# A nanobody against a dinitrogenase iron-molybdenum cofactor biosynthesis protein

The binder covers a helical surface of a bacterial dinitrogenase iron-molybdenum cofactor biosynthesis protein, where acidic side chains lie alongside aromatic rings and a few basic residues. The binder is a nanobody (VHH). All structures and outcomes here come from a structural model, so they are plausible predictions that no experiment has checked.

Target sequence: MREKRVLIPIFREEVHPRFDRAGEILVVAFSGDGQPLERKILLLAQPSADEICDHVLRERITHVICGAIEEEYYHYLRWKRIDVLDFVAGPFEEVLARFTRGEAKSGDVLFARKDVHE

Starting nanobody: EVQLLESGGGEVQPGGSLRLSCAASGSSIINSWLSWYRQAPGKQREWVSTIYTNGGAAYAESVKGRFTISRDNAKNTLYLQMSSLRAEDTAVYYCARREVYGGRIIPGSDYWGQGTLVTVKP

Numbering runs sequentially along each chain and follows no antibody scheme. Each round mutates the template, meaning the best nanobody so far, and is compared with it.

## CDR2, CDR3 and the surface around target W79

Round 1 changes G to D at position 56 and Y to V at position 59, both in CDR2. The pair is predicted to boost binding greatly. The starting nanobody has no reliable placement on the target, whereas this variant settles with D56 lying against target W79 and hydrogen bonding to it. V59 only grazes target E71 and H75. A carboxylate suits the NH of a tryptophan ring, but losing the bulky tyrosine may also help. This variant becomes the template.

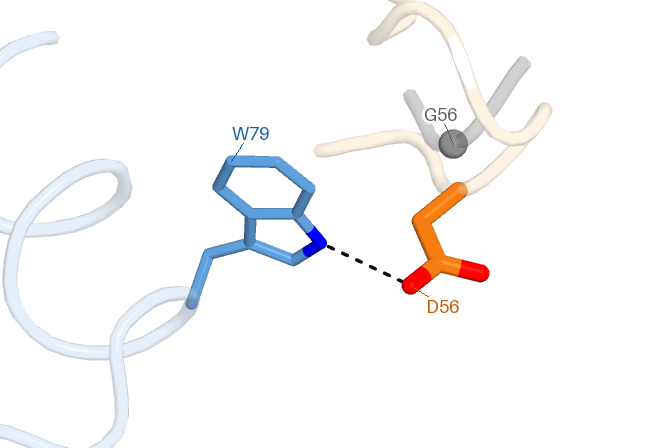
G to D at position 56 beside target W79, with the old side chain gray, the new one orange and the target blue. The close-ups each come from a single predicted structure, whose polar contacts are dashed; the text counts only contacts that most of the models share.

Round 2 brings T to K at position 50 in CDR2 and G to D at position 103 in CDR3, for a predicted boost in binding. K50 forms a salt bridge with target E72, which threonine only brushes. D103 replaces glycine's backbone hydrogen bond to target K80 with a salt bridge, and rests against W79 and K80. The new charge pairs plausibly outweigh the costs: binder R98 loses its hydrogen bond to target Y73, and binder E61 nears the like-charged target E71. Both mutations carry forward.

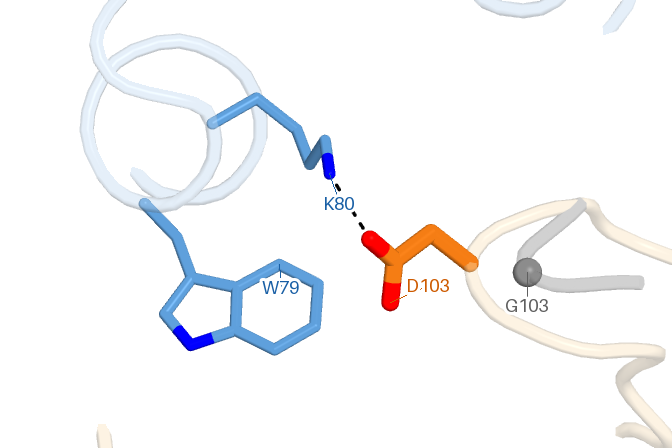
G to D at position 103, with target W79 and K80.

In round 3, CDR3 receives R to K at position 98 and D to M at position 103. This is predicted to diminish binding. K98 preserves the salt bridge to target D50. M103 still touches target K80, but cannot pair with its charge and no longer lies against W79. The visible losses are at position 103, though the lysine may contribute. The template stays.

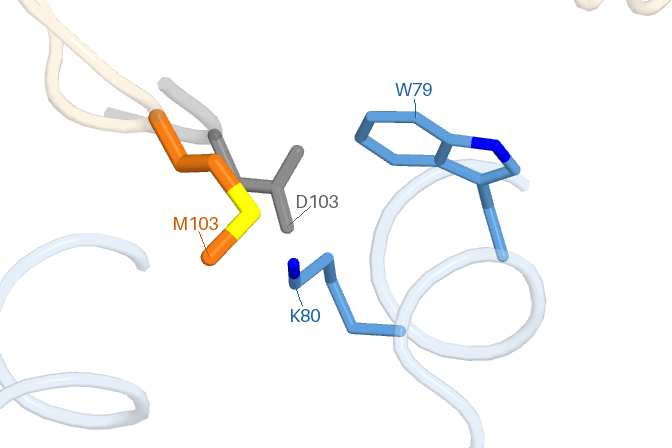
D to M at position 103, with target W79 and K80.

Round 4 combines Y to F at position 52, D to I at position 56, V to N at position 59 and D to Q at position 103. Predicted binding diminishes sharply, and the variant is dropped. In the template, Y52 lies against target Y76 and W79, D56 hydrogen bonds to W79, V59 grazes H75 and D103 pairs with K80. The variant cannot be placed reliably, so removal of the carboxylates is only a possible cause.

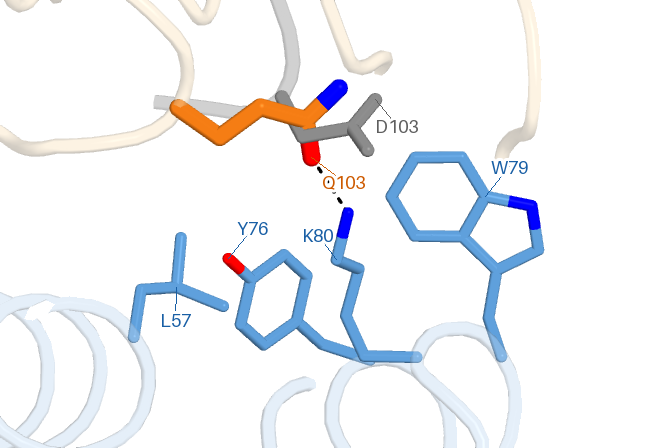
D to Q at position 103, with target L57, Y76, W79 and K80.

## Target D50, E72 and the neighbouring rings

Round 5 changes T to S at position 53 in CDR2 and I to V at position 105 in CDR3. Together they are predicted to boost binding. Neither residue at position 53 keeps steady contact with the target, and the shorter V105 gives up isoleucine's contact with target D50. Binder E61 no longer sits close to target E71, which may ease repulsion, but the mutated residues' own contacts do not explain the gain. Both enter the template.

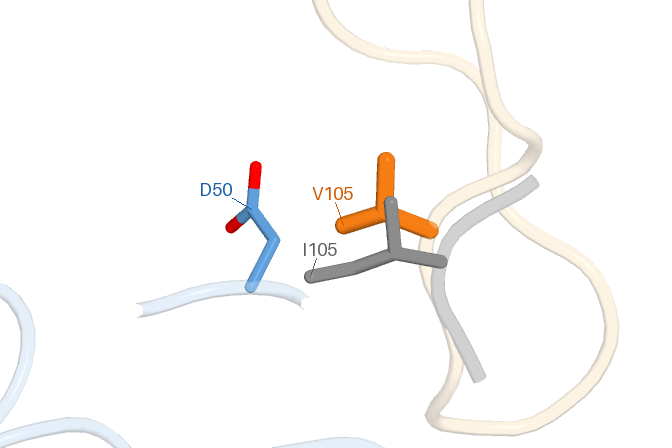
I to V at position 105, with target D50.

Round 6 pairs W to F at position 33 in CDR1 with K to T at position 50, and a boost in binding is predicted. F33 lies against target Y76 and W79, as tryptophan does, while T50 surrenders the salt bridge to target E72. Elsewhere, binder Y37 meets E72, binder Y52 hydrogen bonds to the Y76 backbone, and binder N54 meets W79. Smaller side chains may let these neighbours seat more closely. Both mutations are kept.

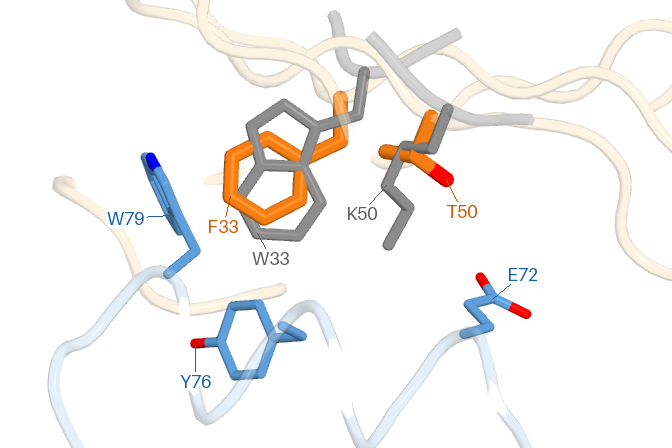
W to F at position 33 and K to T at position 50, with target E72, Y76 and W79.

Round 7 tests V to Y at position 59 with D to R at position 110 in CDR3. Predicted binding is essentially unchanged. D110 sits near the like-charged target D50, whereas R110 forms a salt bridge with target E72 and a hydrogen bond to Y73. Y59 merely skims target H75. Binder P107 gains contact with target E51, and binder Y37 stops leaning on E72. A better charge match may be offset by the tyrosine or by that lost packing. The template is retained.

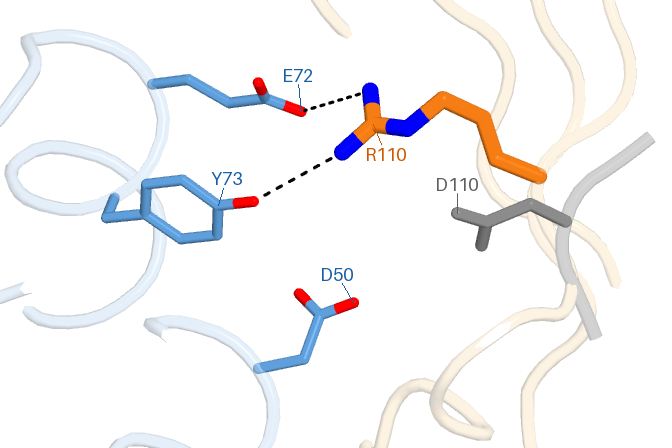
D to R at position 110, with target D50, E72 and Y73.

Round 8 makes S to T at position 53, G to D at position 102, V to I at position 105 and D to R at position 110. The set is predicted to boost binding. R110 again replaces a repulsion near target D50 with bonds to E72 and Y73. I105 presses against target Y76 and makes a backbone hydrogen bond to it, where valine only brushes it. T53 and D102 lightly touch target W79 and K80, respectively, and binder P107 settles onto target D50 and E51. Binder D103 trades its salt bridge and packing with K80 for a backbone hydrogen bond, and loses its backbone bond to Y76. CDR3 appears to reseat, and no single mutation can take the credit. All four carry forward.

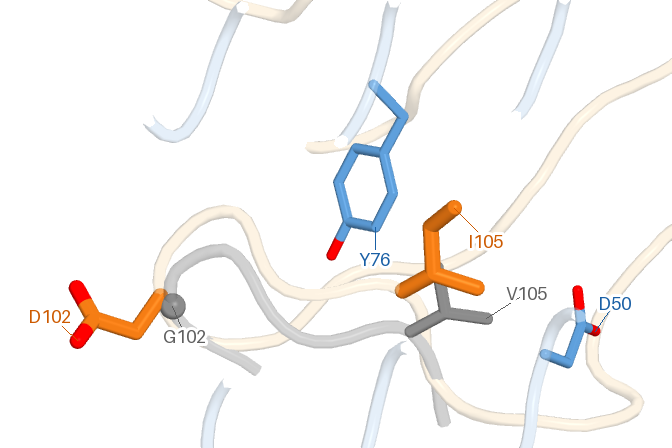
V to I at position 105 and G to D at position 102, with target D50 and Y76.

## The binder loops across target Y76 and D50

Round 9 introduces F to W at position 33, Y to H at position 52, R to K at position 104 and G to R at position 108. These are predicted to diminish binding greatly. W33 keeps the contacts with target Y76 and W79, K104 still meets target L57, and R108 retains the backbone hydrogen bond to target D50. H52 holds on to W79 but loses tyrosine's packing and hydrogen bond with Y76, while binder D56 stops resting on W79. Thinner coverage of the target's rings is a plausible cause. Nothing is kept.

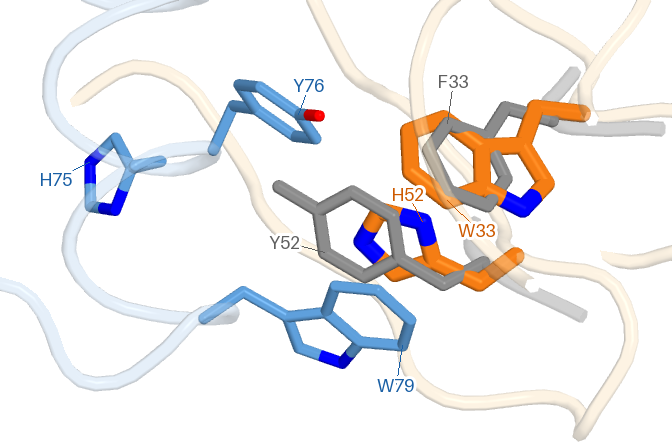
F to W at position 33 and Y to H at position 52, with target H75, Y76 and W79.

Round 10 changes N to E at position 54, D to P at position 56, D to G at position 103 and I to L at position 105. Binding is predicted to diminish steeply. P56 has no lasting target contact and G103 has only faint ones, so the aspartates' hold on target W79 is gone. E54 makes a backbone hydrogen bond to W79 in place of packing, and L105 matches isoleucine's contacts with target Y76. Binder R98 also loses its bonds to target E72 and Y73, suggesting that the disturbance spreads. The template stands.

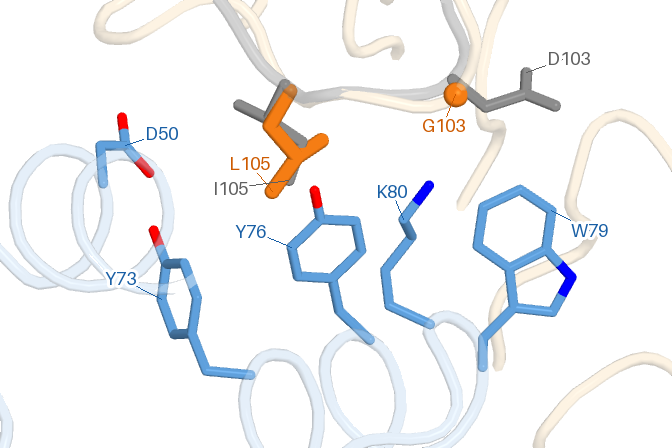
I to L at position 105 and D to G at position 103, with target D50, Y73, Y76, W79 and K80.

Round 11 couples V to A at position 59 with R to W at position 98, and predicted binding is greatly diminished. In the template, V59 only grazes target H75, while R98 forms salt bridges with target D50 and E72 and hydrogen bonds to Y73. The variant has no dependable placement to inspect. A bulky, neutral ring between acidic residues is the likelier problem, though the round does not isolate it. Both mutations are discarded.

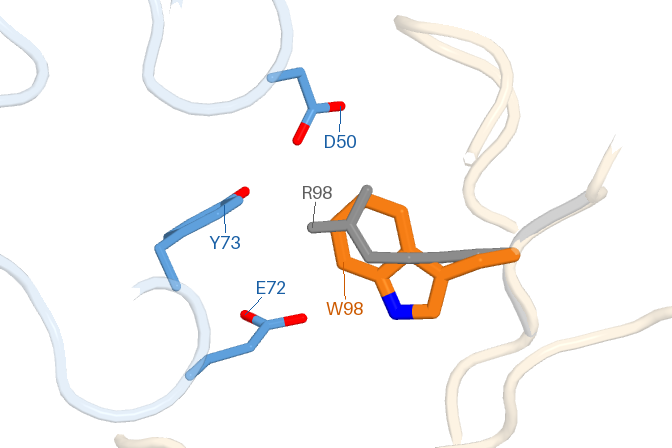
R to W at position 98, with the variant laid onto the template's pose beside target D50, E72 and Y73.

Round 12 makes Y to F at position 52 and A to S at position 58, both in CDR2, leaving predicted binding about level. F52 cannot hydrogen bond to the backbone of target Y76, but still lies against Y76 and W79. S58 meets target H75 as alanine does. Binder R98 gains packing with target E72, and binder E61 loses a backbone hydrogen bond to target E71. The ring at position 52 seems to matter more than its hydroxyl. The template is unchanged.

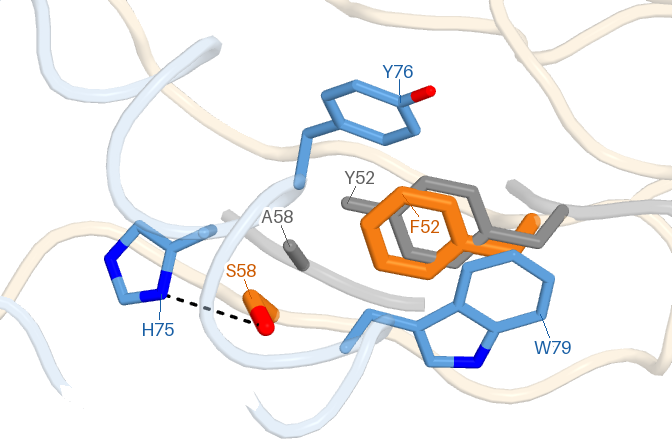
Y to F at position 52 and A to S at position 58, with target H75, Y76 and W79.

Round 13 combines Y to Q at position 52, V to E at position 59, R to N at position 98 and R to K at position 104. The combination is predicted to diminish binding severely. Q52 keeps target W79 but loses Y76. The short, neutral N98 scarcely reaches target D50 and makes none of arginine's bonds. E59 and K104 preserve the earlier contacts with target H75 and L57. Binder G108 and R110 also lose their hydrogen bonds to target D50 and Y73, respectively. Both aromatic packing and charge pairing probably suffer, and the variant is set aside.

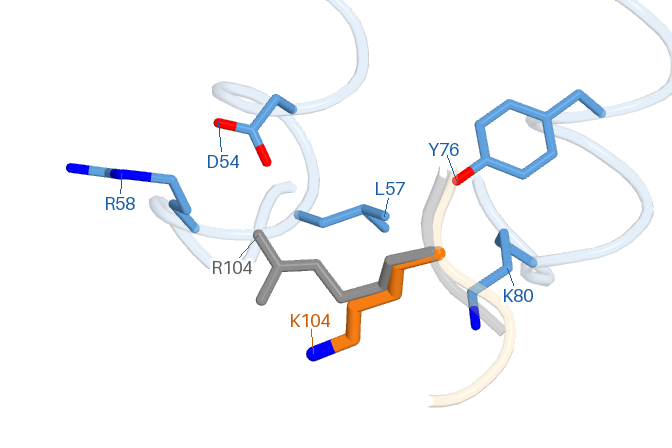
R to K at position 104, with target D54, L57, R58, Y76 and K80.

## Packing by CDR1 and the neighbouring loops

Round 14 tests F to L at position 33, T to I at position 53, I to T at position 105 and R to K at position 110. Greatly diminished binding is predicted. L33 reaches target Y76 but not W79, although I53 now leans on W79. T105 stays against Y76 without the backbone hydrogen bond. K110 keeps the positive charge yet loses target E72 and Y73, suggesting that arginine's reach and branched tip matter. Binder D103 also slips off W79, and binder G108 loses its bond to target D50. With losses this widespread, no single cause stands out. The template stays.

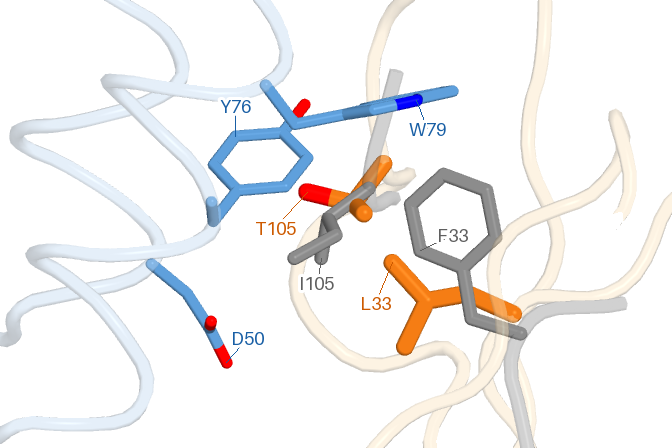
I to T at position 105 and F to L at position 33, with target D50, Y76 and W79.

Round 15, with F to I at position 33 and D to M at position 103, is predicted to diminish binding. Like leucine, I33 touches target Y76 and misses W79. M103 retains aspartate's packing on W79 and backbone hydrogen bond to target K80. The contacts point toward the missing ring at position 33, although losing a negative charge near K80 may also count. Neither mutation is kept.

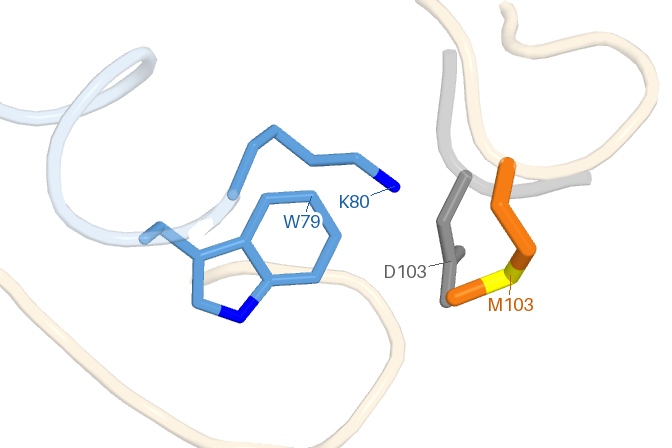
D to M at position 103, with target W79 and K80.

Round 16 brings T to E at position 53, N to D at position 54, D to G at position 102 and P to S at position 107. Predicted binding diminishes. E53 and D54 both lie against target W79, and D54 hydrogen bonds to it, but binder D56 loses its own bond there. G102 loses a faint contact with target K80. Where proline rests on target D50, E51 and D54, serine only skims S48, D50 and E51, and binder I105 loses its backbone bond to target Y76. A looser CDR3 may outweigh the added CDR2 contacts. The template holds.

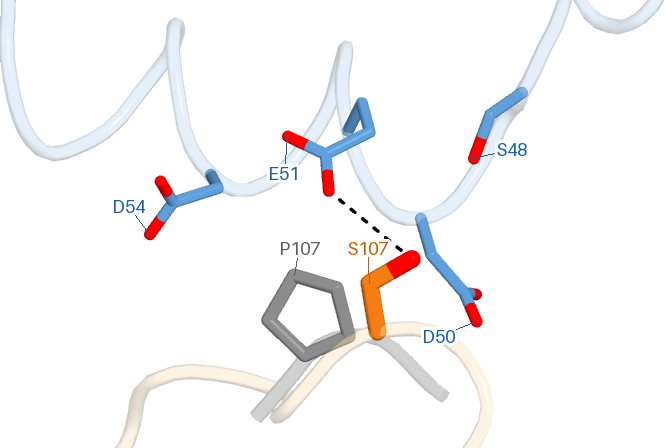
P to S at position 107, with target S48, D50, E51 and D54.

Round 17 changes T to Y at position 53 and D to Y at position 56. The pair is predicted to diminish binding. Both tyrosines lean on target W79, but the hydrogen bond from position 56 disappears. Binder D103 regains its salt bridge with target K80, while binder I105 loses its backbone bond to target Y76 and binder P107 leaves target D54. Extra ring contact apparently fails to make up for these losses, and neither mutation is adopted.

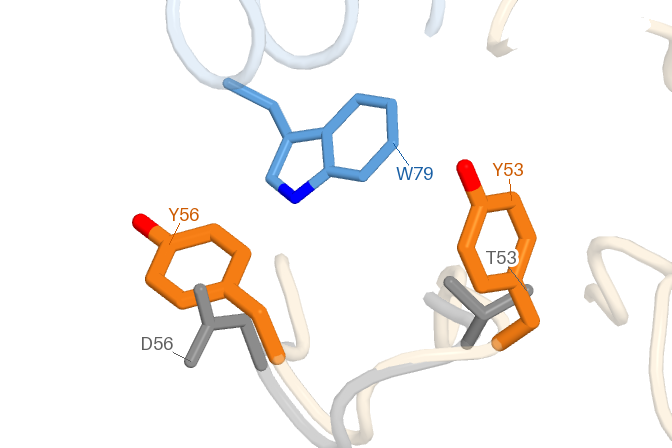
D to Y at position 56 and T to Y at position 53, with target W79.

## The whole interface

The best design overall is the template from round 8: EVQLLESGGGEVQPGGSLRLSCAASGSSIINSFLSWYRQAPGKQREWVSTIYTNGDAAVAESVKGRFTISRDNAKNTLYLQMSSLRAEDTAVYYCARREVYDDRIIPGSRYWGQGTLVTVKP

It differs from the start by W to F at position 33, G to D at positions 56, 102 and 103, Y to V at position 59 and D to R at position 110. Together these are predicted to boost binding greatly, and the interface is modelled with confidence.

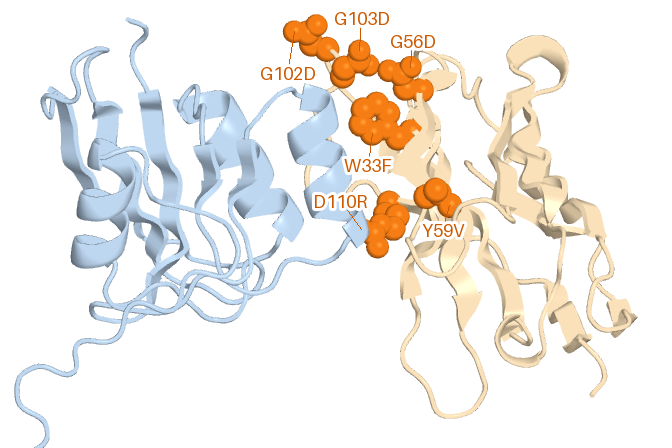
The final complex, with the target pale blue, the binder pale orange and the side chains that differ from the start as orange spheres.

The predictions favor a binder that covers target Y76 and W79 with rings at positions 33 and 52: phenylalanine at 33, and tyrosine or phenylalanine at 52. Around these they favor aspartate at 56 to hydrogen bond with W79, and aspartate at 103 beside target K80. Facing target D50, E72 and Y73, they favor arginines at 98 and 110. Binder I105, P107 and the backbone of G108 seat the rest of CDR3, while framework Y37, W47 and E61 cover the region of target E71, E72 and H75.

Because every round combines mutations, these preferences remain inferences. The predictions argue against aliphatic residues at 33, histidine or glutamine at 52, side chains at 56 that give up the W79 hydrogen bond, and serine at 107. They also disfavor neutral residues at 98, and give no support to lysine as a substitute for arginine at 98 or 110.